# Mutating a nanobody against a surface-adhesin protein E-like domain

The target is a surface-adhesin protein E-like domain-containing protein from Betaproteobacteria.

Target sequence: MLGIAVCLLAAPGWANGPWEVVLETPAEVVAVDRSSLRRDTHRVSFRERRSLRGGQLDAYSQRPLREVLVKRVIDCRTRRIATLSNAVFSNDDALVEHRAVHLSDAVWKSVRQDDPVFRQVCGGS

Starting nanobody sequence: QVQLVESGGALVQPGGSLRLSCAASGFDVDDYSPRWYRQAPGKEREWVAGMISFSTITSYEDSVKGRFTISRDDARNTVYLQMNSLKPEDTAVYYCNVAGRNEYWGQGTQVTVSS

All structures and outcomes here are computed predictions, plausible but untested by experiment.

1. The first trial mutates the binder's Asp28 to Asn in CDR1, where the aspartate rests against target Lys109 and forms a salt bridge with it. The binder bearing Asn28 is predicted to engage the target more tightly than the starting design does, so it becomes the parent, the design on which further mutations are made. Asn28 stays against Lys109 and adds a hydrogen bond to the backbone of target Ser110, while binder Asp30 takes over the salt bridge. Gaining a bond while keeping Lys109 paired probably outweighs a lost hydrogen bond between binder Ser55 and target Glu97.

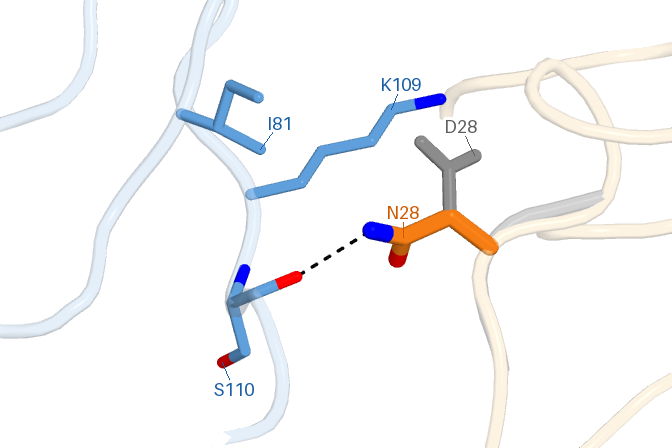
Asp28 to Asn, with the old side chain in gray, the new one in orange, and target Ile81, Lys109 and Ser110 in blue. Throughout, dashed lines are the polar contacts of just the one model drawn; a bond that most other predictions lack is treated as absent in the text.

2. Met51 to Ala shortens a CDR2 residue that only grazes target Gln56. Under this mutation, the interface is expected to become weaker, and the parent stays. Ala51 has no lasting contact with the target. So little is lost directly that the contacts do not explain the result, though methionine may support the loop from within the nanobody.

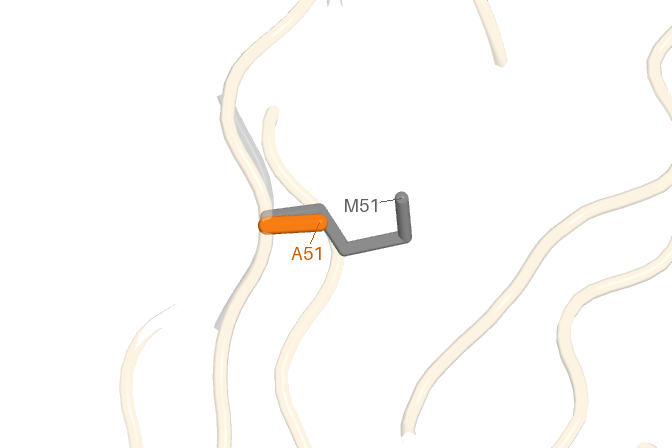
Met51 to Ala, with no target residue near enough to be drawn.

3. Asp30 to Tyr replaces the CDR1 residue that now pairs with target Lys109. Predicted binding is essentially unaffected, and the parent keeps Asp30. The tyrosine gives up the salt bridge and lies against target Thr83, and binder Phe54 picks up target Val68. Meanwhile, binder Asp31 loses its salt bridge to target Arg50, and binder Thr56 leaves target Arg99. The new packing seems roughly to repay the losses.

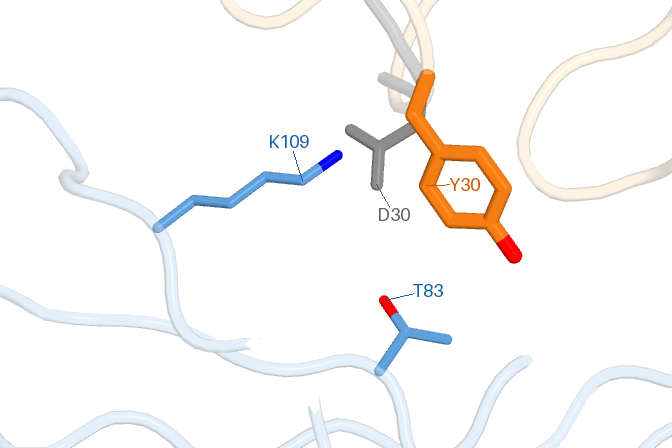
Asp30 to Tyr, beside target Thr83 and Lys109.

4. Phe54 to Lys changes a CDR2 residue whose ring sits against target Arg50, Val70 and Arg72, and whose backbone hydrogen-bonds to target Asn86. The modelled interaction suffers badly, and the mutation is dropped. The variant cannot be placed reliably, so its contacts are unknown. An aromatic ring can lie comfortably against arginine side chains, whereas a positively charged lysine is probably repelled by them.

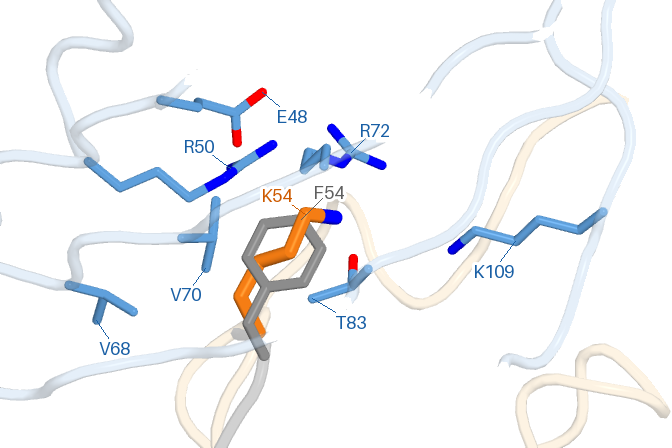
Phe54 to Lys, among target residues including Glu48, Arg50, Val70 and Arg72.

5. Asp30 to Ser puts a small, neutral side chain in place of the CDR1 partner of target Lys109. Relative to the parent, this variant is predicted to bind far worse, and it is set aside. Ser30 makes a hydrogen bond to Lys109, while binder Asp31 loses its salt bridge to target Arg50 and binder Ile52 loses target Gln56. Tyrosine also removes the charge at little cost, so the likely difference is that serine offers no packing in exchange.

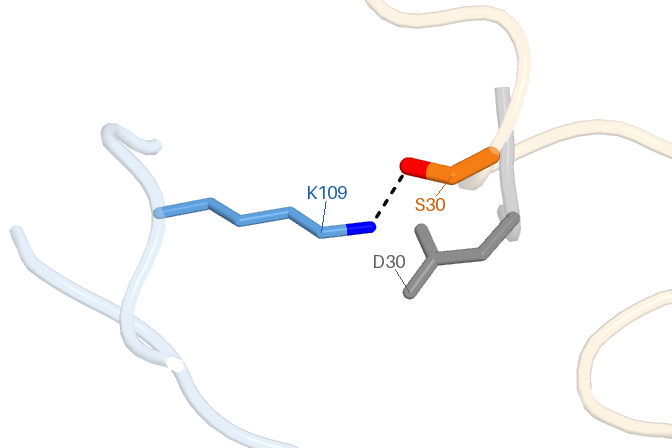
Asp30 to Ser, next to target Lys109.

6. Arg101 to His alters a CDR3 residue that touches target Leu23 and forms a salt bridge with target Asp115. For predicted binding, the mutation is detrimental, so Arg101 stays. Histidine contacts target Pro116 instead, and binder Ile52 and Ile57 lose some packing, although the bond from binder Ser55 to target Glu97 returns. Shorter and mostly uncharged, histidine is probably a poor partner for the aspartate.

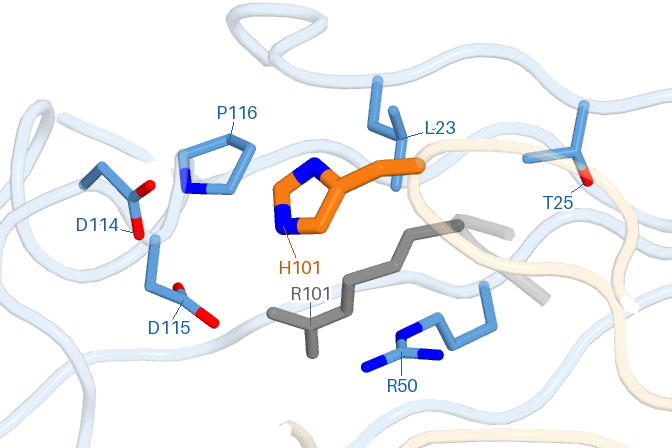
Arg101 to His, with target residues including Leu23, Asp115 and Pro116.

7. Ser55 to Asn enlarges a CDR2 residue in only light contact with target Asn86, Val88 and Glu97. The binder bearing Asn55 is predicted to engage the target far less tightly than the parent does, and is not kept. No trustworthy bound arrangement emerges. One possibility is that there is room for only a small side chain at this spot beside binder Phe54.

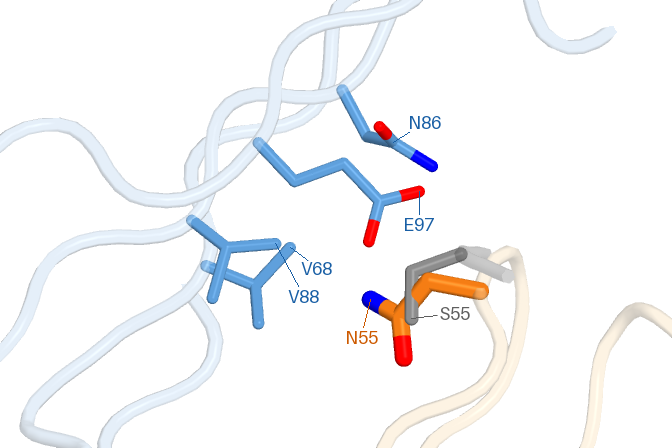
Ser55 to Asn, near target Val68, Asn86, Val88 and Glu97.

8. Thr56 to Glu changes a CDR2 residue that leans on target Arg99 and hydrogen-bonds to target Glu97 through both backbone and side chain. Under this mutation, the interface is expected to become much weaker, and the parent is unchanged. Glu56 keeps the backbone bond and the Arg99 contact but loses the side-chain bond. Binder Ser55 regains its bond to Glu97, while binder Ser59 lets go of target Leu57. The likely problem is a negative charge where the acidic Glu97 had a hydroxyl partner.

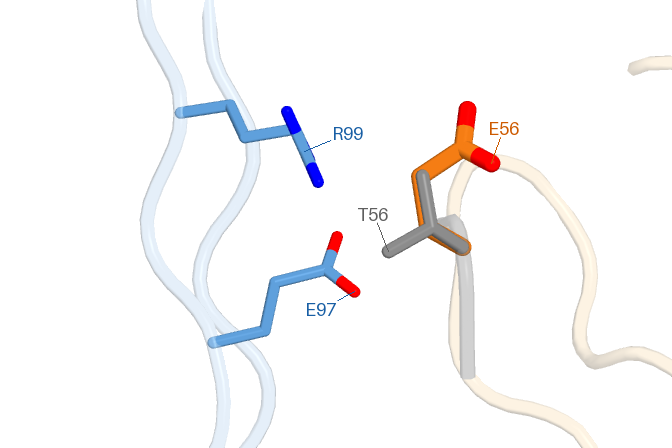
Thr56 to Glu, alongside target Glu97 and Arg99.

9. Ile57 to Gln puts a polar side chain at a CDR2 position nestled among target Asp58, Leu65, Val88, Val96 and Glu97. Computed binding is worse, so Ile57 remains. Glutamine keeps Leu65 and hydrogen-bonds to Glu97, but loses the other packing. The binder's Thr58, Ser59 and Tyr60 also lose their hold on the target loop at Leu57 and Ala59. This largely hydrophobic patch appears to prefer a nonpolar occupant.

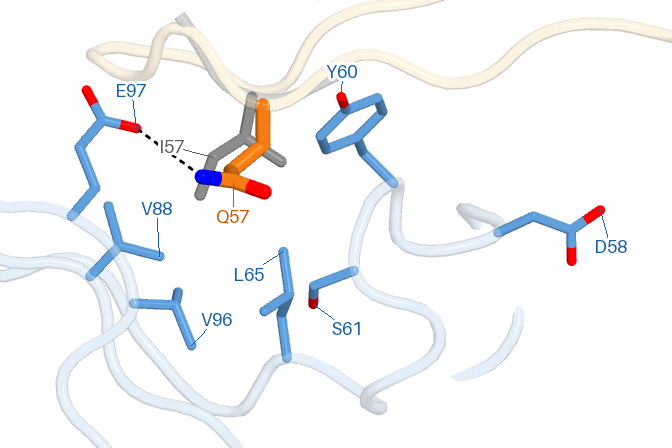
Ile57 to Gln, with target residues including Leu65, Val88, Val96 and Glu97.

10. Ser59 to Glu replaces a CDR2 residue that hydrogen-bonds to the backbone of target Leu57. The predicted interaction suffers, and the variant is discarded. Glu59 reaches target Ser61 instead, and binder Asn77 gains a bond to target Lys109. However, binder Ile52 loses target Leu52, and binder Ile57 loses target Asp58 and Val96. The longer side chain may shift CDR2 enough to loosen its packing.

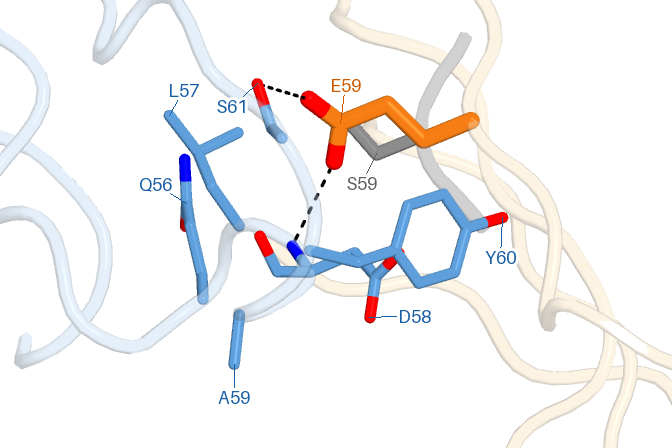
Ser59 to Glu, beside the target stretch from Gln56 to Ser61.

11. Gly100 to Ser adds a side chain in CDR3, where the glycine backbone hydrogen-bonds to target Thr25. The variant is predicted to bind about as well as the parent, which stays in place. Ser100 merely brushes target Leu23, Glu24 and Thr25. Binder Ser33 gains a hydrogen bond to target Glu28, and binder Asp74 a salt bridge to target Lys109. These plausibly offset the lost bonds to target Thr25 and Leu57 and the lost salt bridge to target Arg50.

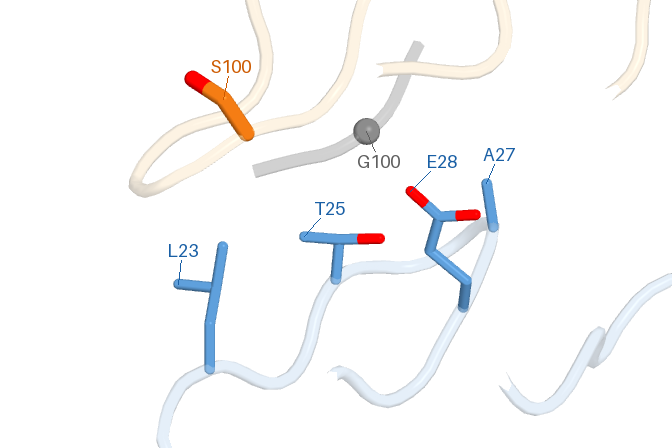
Gly100 to Ser, near target Leu23, Thr25, Ala27 and Glu28.

12. Ala99 to Leu extends a CDR3 residue that just reaches target Ala27. For modelled binding, the mutation is neutral, and it is not carried forward. Leucine settles against Ala27, and binder Ser53 and Asn77 gain hydrogen bonds, but binder residues 57 to 59 lose contacts with the target loop from Leu57 to Ala59. The gains and losses seem to cancel.

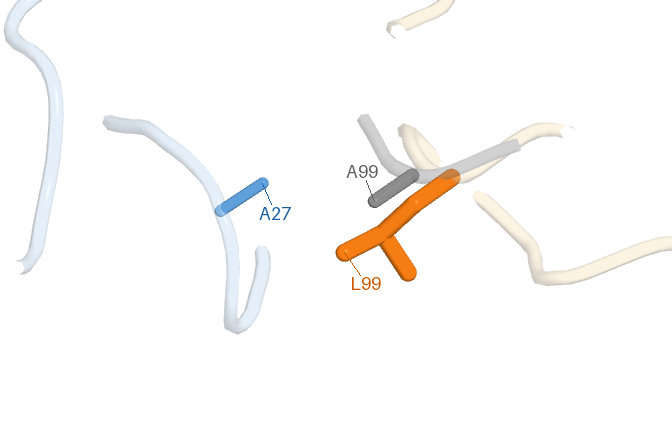
Ala99 to Leu, next to target Ala27.

13. Phe54 to Tyr adds a hydroxyl to the CDR2 ring that lies against target Arg50, Val70 and Arg72. The binder bearing Tyr54 is predicted to engage the target much less tightly than the parent does, so Phe54 stays. Tyrosine keeps the old contacts and even hydrogen-bonds to Arg72, yet binder residues 57 to 59 lose contacts with the target loop. The same losses are tolerated in trial 12, so they do not fully explain the drop. Burying a hydroxyl here may cost more than its bond returns.

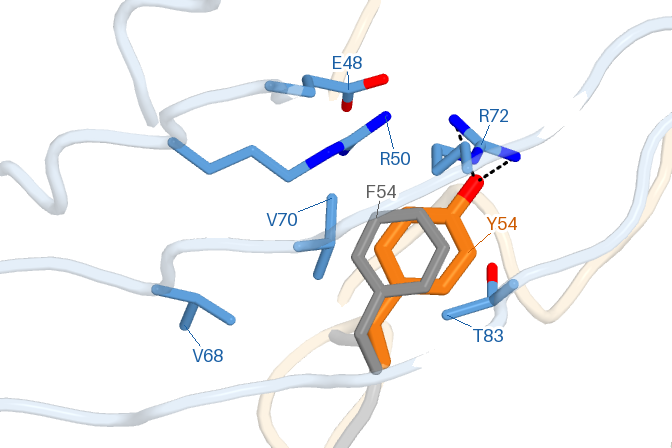
Phe54 to Tyr, among target residues including Arg50, Val68, Val70 and Arg72.

14. Ile57 to Leu moves a branch on the CDR2 side chain that contacts target Asp58, Leu65, Val88, Val96 and Glu97. The interface is expected to become neither stronger nor weaker, and the parent keeps isoleucine. Leucine holds all of these contacts except Asp58. Binder Ser55 gains a hydrogen bond as binder Ser59 loses one. Taken with the glutamine result, this suggests that hydrophobic character matters more here than exact shape.

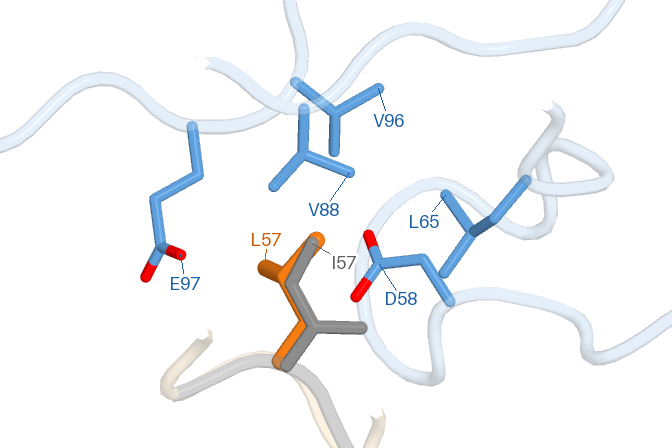
Ile57 to Leu, with target Asp58, Leu65, Val88, Val96 and Glu97.

15. Ser33 to Phe places an aromatic ring at a CDR1 position that has no consistent contact with the target. Under this mutation, predicted binding is better, and the variant becomes the parent. Phe33 lies against target Ala27, Glu28, Leu52 and Gln56. Elsewhere on the binder, Ser55 and Asn77 gain hydrogen bonds, while Ser59, Tyr60 and Gly100 lose contacts. The ring probably helps by covering surface that serine is too small to fill.

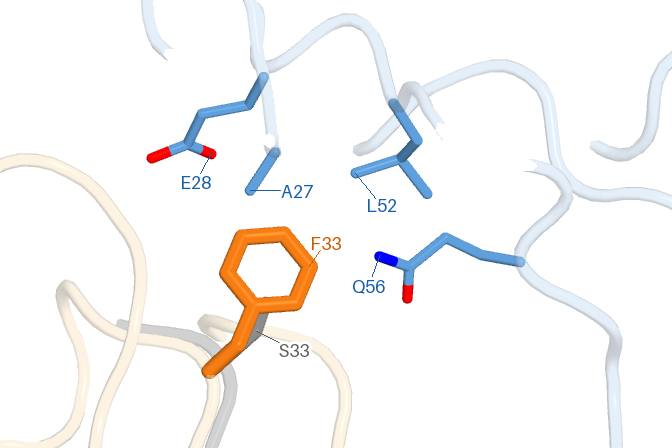
Ser33 to Phe, with target Ala27, Glu28, Leu52 and Gln56.

16. Asp30 to Glu lengthens the CDR1 side chain that forms a salt bridge with target Lys109. The computed interaction benefits, and Glu30 joins Asn28 and Phe33 in the parent. Glutamate preserves the salt bridge and adds a hydrogen bond to target Thr83, although binder Asp74 and Asn77 lose their bonds to Lys109. The extra methylene apparently lets one side chain serve both target residues.

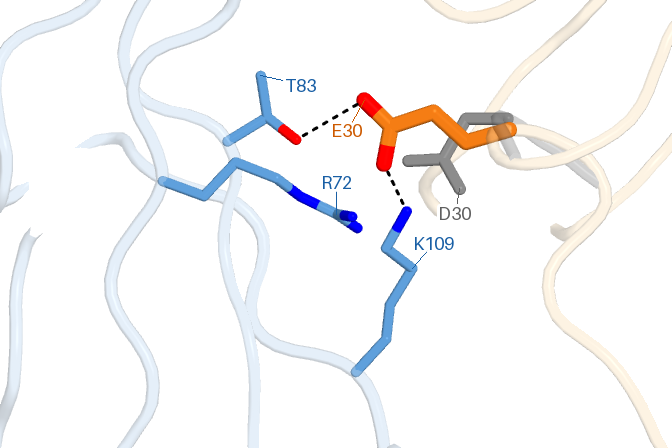
Asp30 to Glu, beside target Arg72, Thr83 and Lys109.

17. Ile52 to Glu introduces a charge at a CDR2 position tucked against target Leu52, Gln56 and Leu65. Relative to the parent, the variant is predicted to bind far worse, and it is dropped. Glu52 only skims target Leu52, and binder Ala75 loses contact with target Val107. A carboxylate is costly to take out of water, and the target's leucines probably offer it nothing in return.

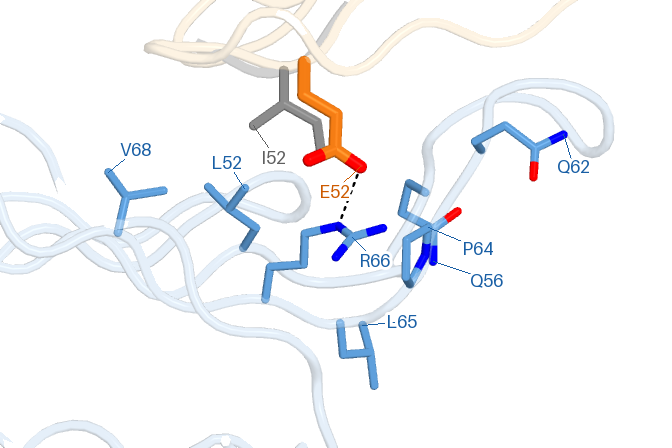
Ile52 to Glu, with target residues including Leu52, Gln56 and Leu65.

The best design overall is the one from trial 16, which carries Asp28 to Asn, Asp30 to Glu and Ser33 to Phe. It is predicted to bind far better than the starting nanobody, and its interface is modelled with confidence.

Final sequence: QVQLVESGGALVQPGGSLRLSCAASGFNVEDYFPRWYRQAPGKEREWVAGMISFSTITSYEDSVKGRFTISRDDARNTVYLQMNSLKPEDTAVYYCNVAGRNEYWGQGTQVTVSS

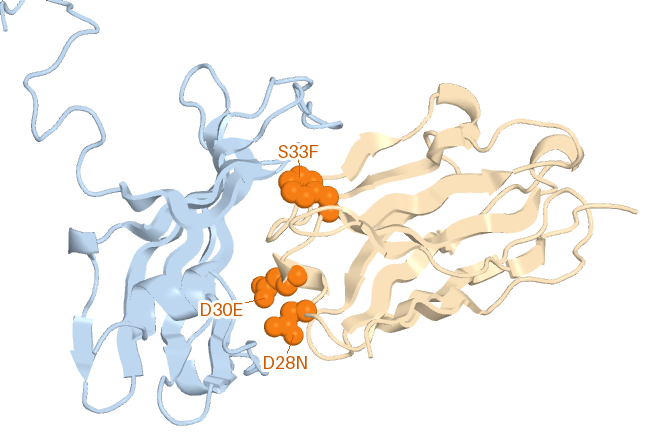
The whole final complex, with the target in pale blue, the binder in pale orange and the side chains that differ from the start as orange spheres.

For this target, the predictions favor a binder with a hydrophobic grip centered on CDR2. Phe54 sits against target Arg50, Val70 and Arg72, Ile52 against target Leu52 and Leu65, and isoleucine or leucine at binder position 57 against target Leu65, Val88 and Val96. Phe33 in CDR1 extends that packing toward target Ala27. Between and around these anchors, small hydroxyl-bearing residues are preferred over the replacements tried at binder positions 55, 56 and 59, with Thr56 bonding to target Glu97.

On the polar side, the predictions favor asparagine at binder position 28 for the backbone of target Ser110, and glutamate at 30 for target Thr83 and Lys109. Binder Asp31, never mutated here, pairs with target Arg50 and Arg72. Arginine is preferred to histidine at binder position 101, where it finishes against target Leu23 and Pro116.

The changes to avoid in the binder, by the same predictions, are glutamate at 52, 56 or 59, lysine or even tyrosine at 54, glutamine at 57 and serine at 30. Met51 and Ser55 also deserve care: they scarcely contact the target, yet shrinking the first to alanine or enlarging the second to asparagine weakens predicted binding.